The target is an exonuclease domain-containing protein from Alphaproteobacteria, possibly a single domain of it. Its site combines a cluster of acidic residues, several arginines, a glycine-rich loop and some hydrophobic side chains.

Target sequence: MHLTAAIPKAPPLAGAFRFFALDVETANRQRSSICQIGIAGVRPDNSIETWSTYVDPLTEDWSCTRIHGITARTVVGAPVFPDVLPLLSGMLNGFTVYQHSHFDKGAVNSACGLAGITPPDWKWMDSLIVARRAWPELRGNGGHGLGNLKTYLGLNFEHHDAEEDARAAAEVVLHAERRRAD

The starting design is a 67-residue helical minibinder: HHFHNLSEEEREDLQDLFDELLEAVGGDRARATRIMQEYLRDAAAHGDDFDFFFRRLSKFIERLKRQ

Predicted starting complex, target first:
Amino acid sequence: MHLTAAIPKAPPLAGAFRFFALDVETANRQRSSICQIGIAGVRPDNSIETWSTYVDPLTEDWSCTRIHGITARTVVGAPVFPDVLPLLSGMLNGFTVYQHSHFDKGAVNSACGLAGITPPDWKWMDSLIVARRAWPELRGNGGHGLGNLKTYLGLNFEHHDAEEDARAAAEVVLHAERRRAD
Amino acid sequence: HHFHNLSEEEREDLQDLFDELLEAVGGDRARATRIMQEYLRDAAAHGDDFDFFFRRLSKFIERLKRQ
Repeated sequence: MHLTAAIPKAPPLAGAFRFFALDVETANRQRSSICQIGIAGVRPDNSIETWSTYVDPLTEDWSCTRIHGITARTVVGAPVFPDVLPLLSGMLNGFTVYQHSHFDKGAVNSACGLAGITPPDWKWMDSLIVARRAWPELRGNGGHGLGNLKTYLGLNFEHHDAEEDARAAAEVVLHAERRRAD
Repeated sequence: HHFHNLSEEEREDLQDLFDELLEAVGGDRARATRIMQEYLRDAAAHGDDFDFFFRRLSKFIERLKRQ
């Protein structure tokens, strides 16, 4: 039992959006162990606003720290997933939500399952598929993972966390739209 | 290794992932191969599907590039 429900420090994104992107980090190999959520919202003028929160996965198993740097100490005082989900639903319901692969949908659904909550039926899309169609030349040249796309598209990030990865996925979609218009 | 029945697309993704790893280690093929084999063995030991393996190694490669 956690002692109190925590509220993420940043307010939820509000206003008009075209679509969102979502990225998560997990504490361990169980997809339900979400420890960070990042959201990027794309406005009608194609500007991007981001939101993120740490999440307390309620686990002692932090085997993925070496990948993303998030530790048990990092999430002290962070909300648990059931307290975060209403905020995500408030932002994302009714919108297309991009992920880069299908991992993030799996993580959200698994975290919902662990909490006994029906998973949201967001309109998931896959920016990896978008990238494969937009840049077939990357096959044999590093591929279409976010790391190579960040380099190829000139997207510079300092922290390389769920918030920046969500922004990167949104940027991939926007760049693909511009390429198709050219 | 653990991934015997990859789709054509997944096999291409695996090759691209190796190429990115090779670049990240400065063309050191022996080191790239060692890292790939470590991640493949780890995936087999834990029953990871390809998507999880791909995501883990991709993020590790990003960390290597920053060093």

All structures and binding effects here are computed predictions, with no experimental measurement behind them. Each candidate is made from, and compared with, the baseline, the best design so far.

Problem: What does Glu12Asp, a shorter acid in helix 1, do?

Solution: Predicted binding is unchanged, and the baseline stays. Both acids rest against target Arg139 and form a salt bridge with it, so either length seems to serve.

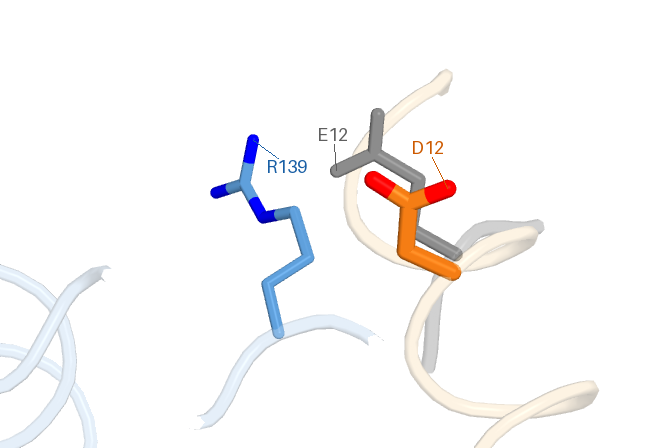
Glu12Asp beside target Arg139, with the old side chain gray, the new one orange and the target blue. In every panel, a dashed line is a polar contact in that particular model; the description keeps to bonds found in a majority of the models.

Problem: How does Asp16Ser, also in helix 1, fare?

Solution: It is predicted to be tolerated, but is not kept. Aspartate hydrogen-bonds to the backbone of target Gly140; serine bonds to that of Gly142 instead, apparently an even trade.

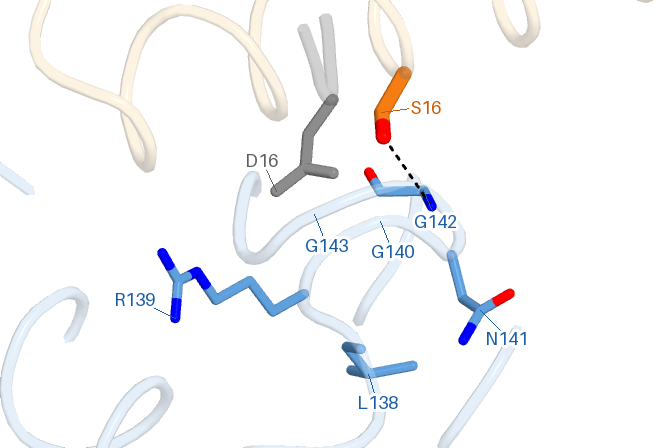
Asp16Ser with target residues Leu138 through Gly143.

Problem: What happens with Glu62Ala and Arg63Tyr together in helix 3?

Solution: The pair is computed to be unfavorable. In the baseline, Glu62 forms a salt bridge with target Lys150, and Arg63 hydrogen-bonds to the backbone of target Arg66. The candidate cannot be placed reliably, so its contacts are unknown and neither substitution can be singled out.

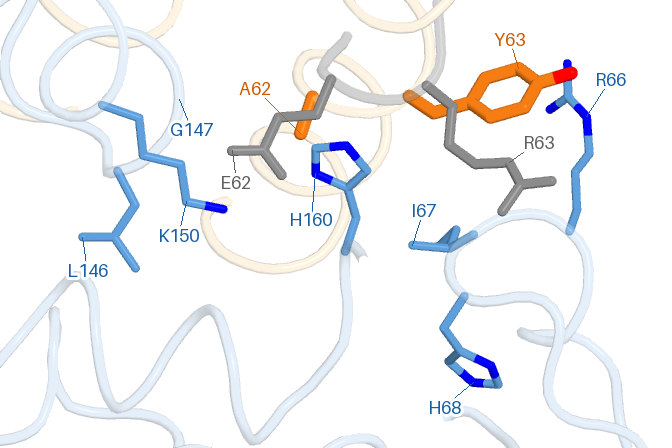
Glu62Ala and Arg63Tyr near target Arg66, Ile67, Gly147 and Lys150.

Problem: What if Asp51Lys reverses a charge in helix 3?

Solution: Predicted binding is reduced. Lysine still touches target His102 but loses aspartate's hydrogen bond to the Phe103 backbone. Its positive charge may also suit this arginine-bearing surface poorly.

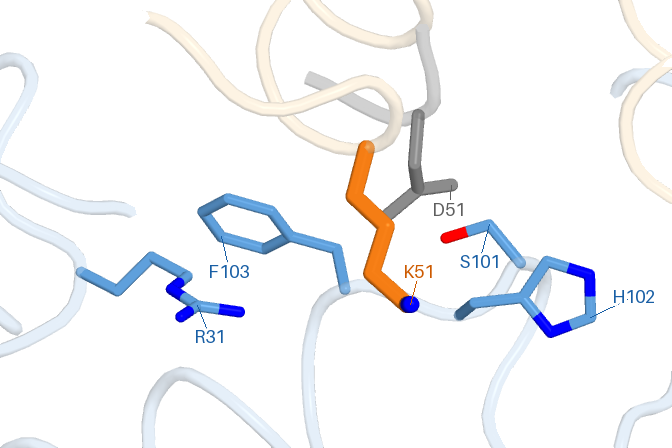
Asp51Lys near target Arg31, His102 and Phe103.

Problem: And Asp51Tyr at the same position?

Solution: It comes out level in the prediction, so aspartate stays. Tyrosine gives up target His102 and Phe103 to lie against Leu128 and hydrogen-bond to Arg132. The original contacts thus appear replaceable.

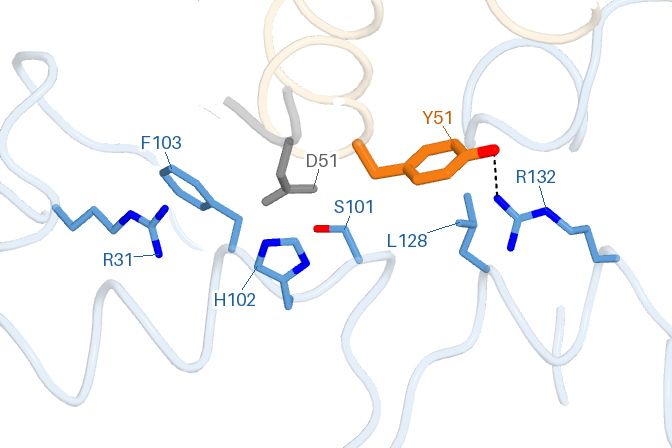
Asp51Tyr among target His102, Phe103, Leu128 and Arg132.

Problem: How does Arg63Ile in helix 3 compare?

Solution: Predicted binding is unchanged. Isoleucine keeps the nonpolar contact with target Ile67 but cannot make arginine's hydrogen bond to the backbone of target Arg66, which suggests that bond contributes little.

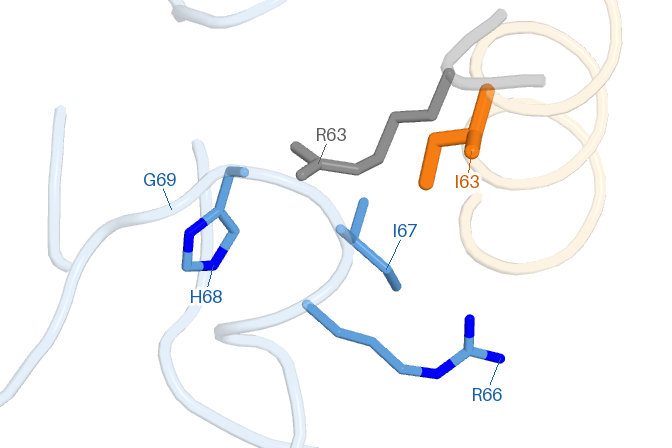
Arg63Ile beside target Arg66 and Ile67.

Problem: What about a flexible nonpolar chain there, Arg63Met?

Solution: This too is predicted to be tolerated, and arginine stays. Methionine only grazes target Arg66 and Ile67, so even close packing seems optional here.

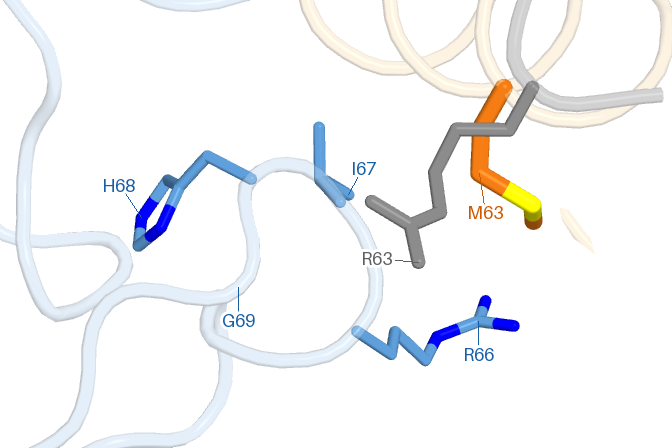
Arg63Met with target residues Arg66 through Gly69.

Problem: What comes of combining Asp16Glu and Asp51Ser?

Solution: The prediction is a tie, and neither is kept. The longer Glu16 reaches target Arg132 for a salt bridge and hydrogen-bonds to His144. Meanwhile, Ser51 lacks the bond to target Phe103, and binder Glu12 loses target Arg139. Gains and losses may cancel.

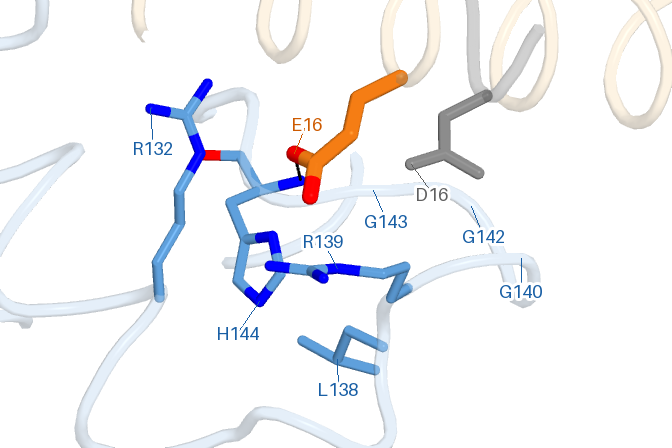
Asp16Glu near target Arg132, Gly143 and His144.

Problem: What does shortening a helix 3 acid with Glu62Asp do?

Solution: Predicted binding is unchanged, as is the baseline. Aspartate loses glutamate's contacts with target Gly147 but preserves the salt bridge to Lys150, hinting that charge matters more than reach.

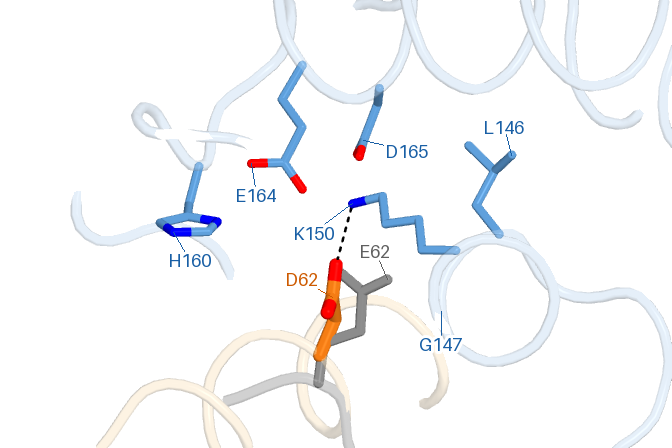
Glu62Asp near target Gly147, Lys150, Glu164 and Asp165.

Problem: How does Asp48Gln, in the loop before helix 3, fare together with Glu62Phe?

Solution: The candidate comes out far behind in the prediction, with no dependable bound arrangement. The replaced acids pair with target Arg29 and Lys150, respectively. Losing both salt bridges is a plausible cause, though the ring's bulk could also contribute.

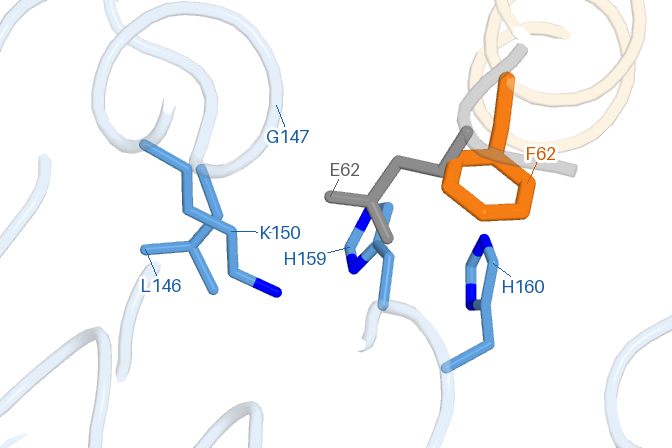
Glu62Phe near target Gly147, Lys150 and His160.

Problem: What follows when Glu23Gln turns a helix 1 acid into an amide?

Solution: Predicted binding is greatly improved, and this becomes the baseline. Neither side chain holds a consistent target contact in this comparison, so direct contacts do not explain the gain. Elsewhere, binder Asp51 gains packing against target Phe103, while binder Lys59 and Glu62 lose some contact.

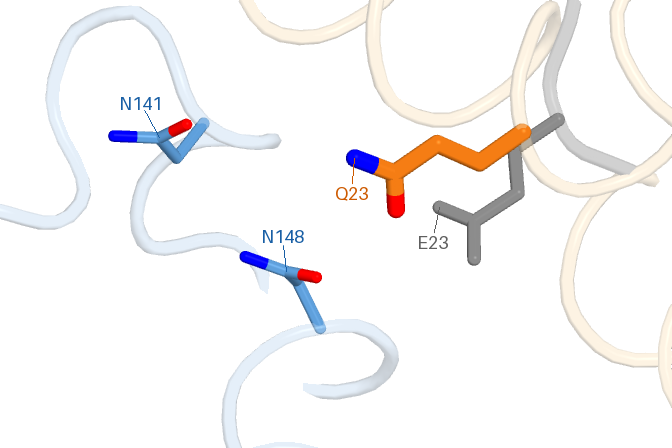
Glu23Gln with target Asn141 and Asn148.

Problem: What do Asp13Asn in helix 1 and Phe52Leu in helix 3 do together?

Solution: The pair is computed to be favorable, and both are carried forward. Asn13 hydrogen-bonds to target Arg132 in place of salt bridges to Arg132 and Arg139. Leu52 only brushes target Arg29 and Phe103, where phenylalanine packs. The binder also shifts, bringing its Glu9 into a hydrogen bond with target His102. The new seating may explain the gain, but neither substitution can be credited alone.

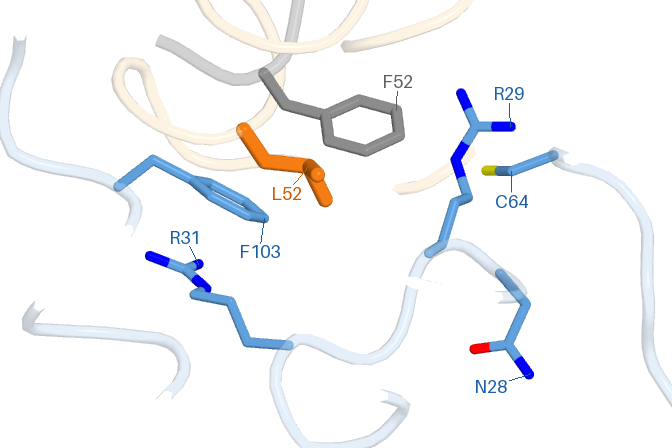
Phe52Leu near target Arg29, Arg31 and Phe103.

Problem: What if Glu12Leu and Asp48Asn neutralize acids in helix 1 and the loop?

Solution: This is predicted to be damaging. Leu12 still lies against target Arg132, now Glu12's partner, but forms no salt bridge, and Asn48 loses aspartate's hold on target Arg29. Either lost charge pair could be responsible.

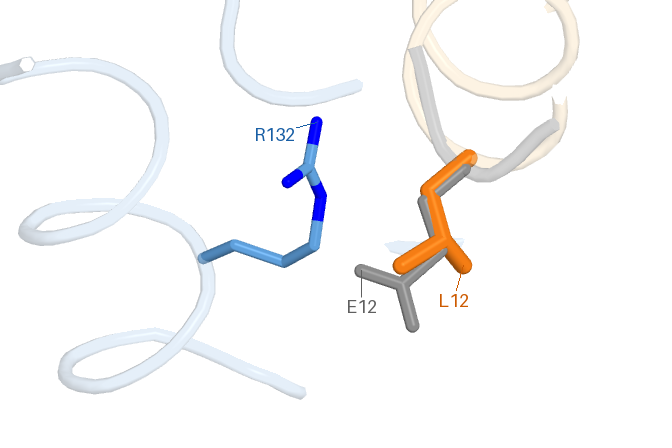
Glu12Leu beside target Arg132.

Problem: How do two hydrophobic substitutions, Asp16Phe and Arg63Leu, compare with the baseline?

Solution: Predicted binding is sharply reduced. Baseline Asp16 now forms a salt bridge with target Arg132 and hydrogen bonds with His144, whereas phenylalanine simply rests on Asn141 and Gly142. Position 63 makes only glancing contact either way. Given its earlier tolerance of nonpolar residues, Asp16Phe is the likelier cause, though it is not tested alone.

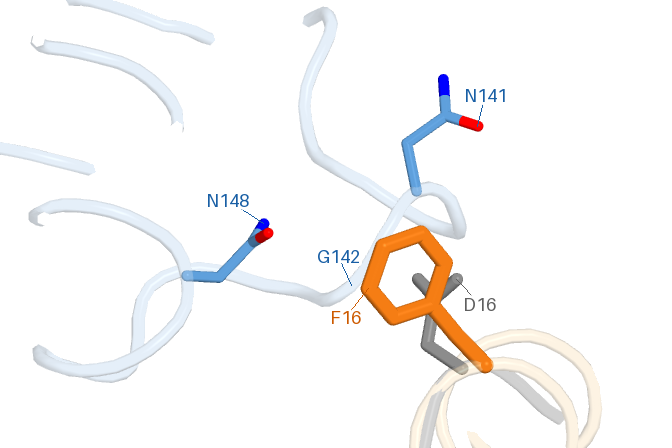
Asp16Phe near target Asn141, Gly142 and Asn148, with the old binder overlaid on the new pose.

Problem: What is the effect of Lys59Asn in helix 3?

Solution: It is predicted to be tolerated, though lysine stays. Asparagine keeps contact with target Ile67 but gives up salt bridges to Glu25 and Asp165. Such bridges may earn little once the cost of stripping water from the charges is paid.

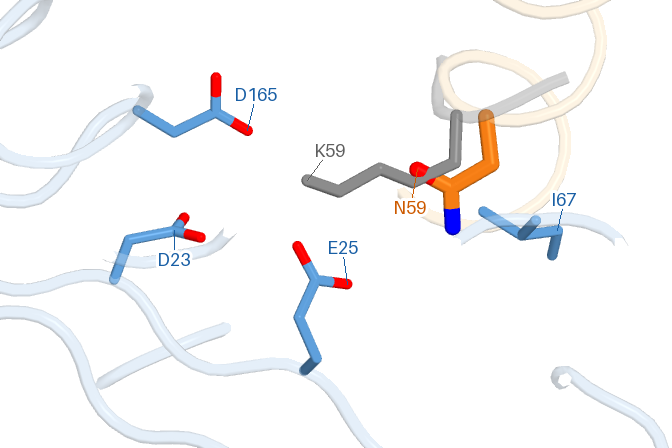
Lys59Asn among target Asp23, Glu25, Ile67 and Asp165.

Problem: What happens when Leu52Glu adds an acid to helix 3?

Solution: The substitution is computed to be unfavorable. Like leucine, glutamate only skims target Arg29, Arg31 and Phe103, and it gains no salt bridge. Binder Arg55 also switches from target Asp23 to Glu25. An unpaired charge beside an aromatic ring may be costly.

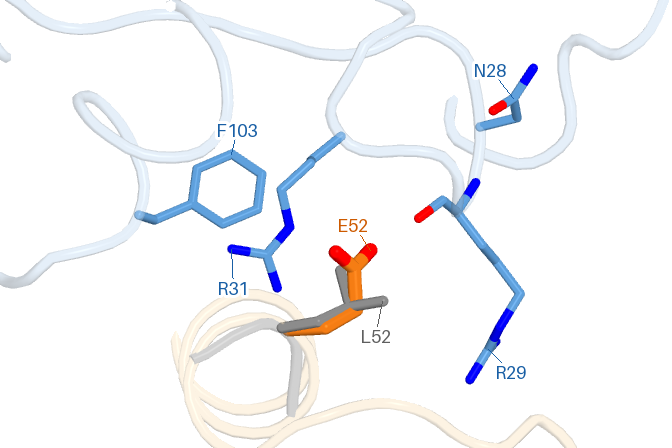
Leu52Glu near target Arg29, Arg31 and Phe103.

Problem: How does Lys65Phe, near the end of helix 3, fare?

Solution: It is predicted to be advantageous and joins the baseline. Lysine hardly reaches target Gly147 and Asn148, while phenylalanine settles against both, plausibly because glycine leaves backbone exposed for a flat ring. Binder Glu20 also engages those residues, and binder Glu62 regains its salt bridge to target Lys150.

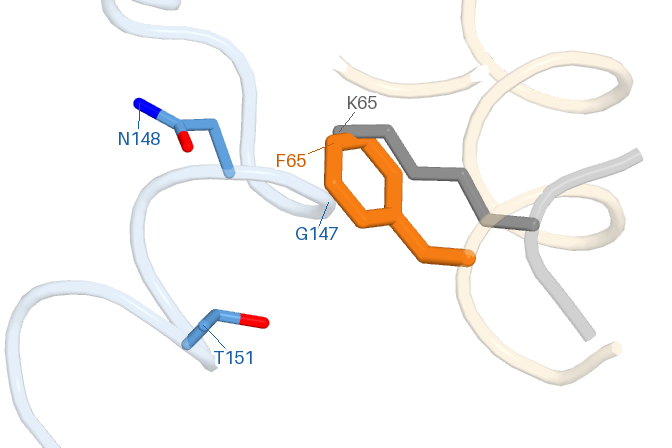
Lys65Phe beside target Gly147, Asn148 and Thr151.

Problem: What does Arg66Leu do at the neighboring binder position?

Solution: Predicted binding is unchanged, so arginine stays. Both side chains lie against target His160. Leucine removes a positive charge near target Lys150, but that brings no evident net benefit.

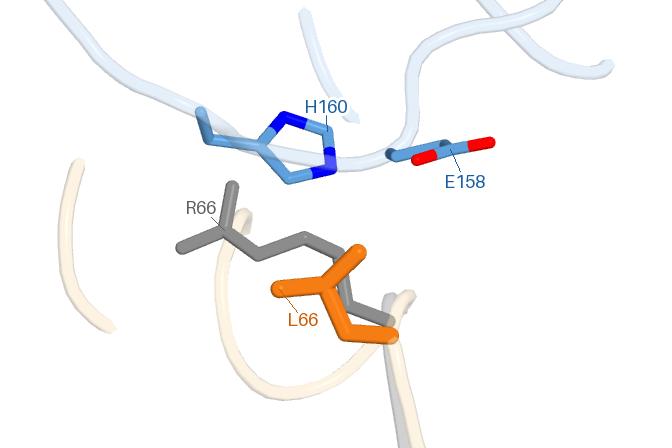
Arg66Leu near target Glu158 and His160.

The best design overall carries Asp13Asn, Glu23Gln, Phe52Leu and Lys65Phe. It comes out far ahead of the start in the prediction, with a confidently modelled interface.

Final sequence: HHFHNLSEEERENLQDLFDELLQAVGGDRARATRIMQEYLRDAAAHGDDFDLFFRRLSKFIERLFRQ

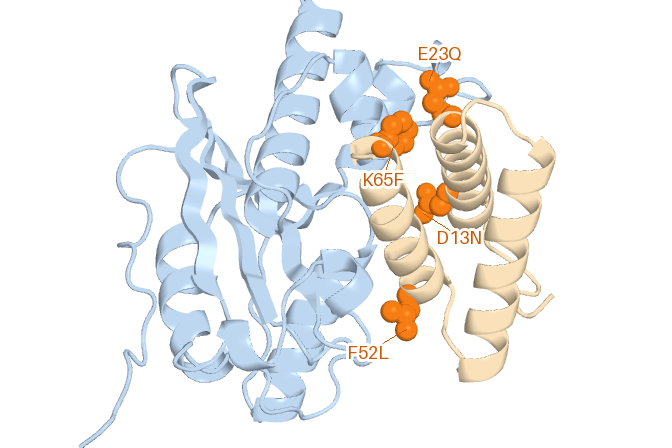
The final complex, with the target pale blue, the binder pale orange and side chains that differ from the start as orange spheres.

What, then, does this target want? The predictions favor binder acids facing its basic residues: Asp48 at target Arg29, either acid at position 62 for target Lys150, and Glu12 and Asp16 near target Arg132. The evidence against removing them comes from paired substitutions, and position 16 also accepts serine in the starting design. In the final model, binder Asp42 and Asp49 pair with target Arg29 and Arg31, Arg55 with target Asp23 and Asp104, and Phe54 rests on target Leu128, though none of these is varied.

The predictions also favor neutral glutamine at binder position 23, which ends up against target Gly142, Asn13 together with Leu52, and an aromatic ring at 65 over target Gly147 and Asn148. Binder positions 59, 63 and 66 can each lose their positive charge at little predicted cost. The choices to avoid are lysine at 51, glutamate at 52 and, less certainly, nonpolar residues at 12, 16 or 62 and amides at 48.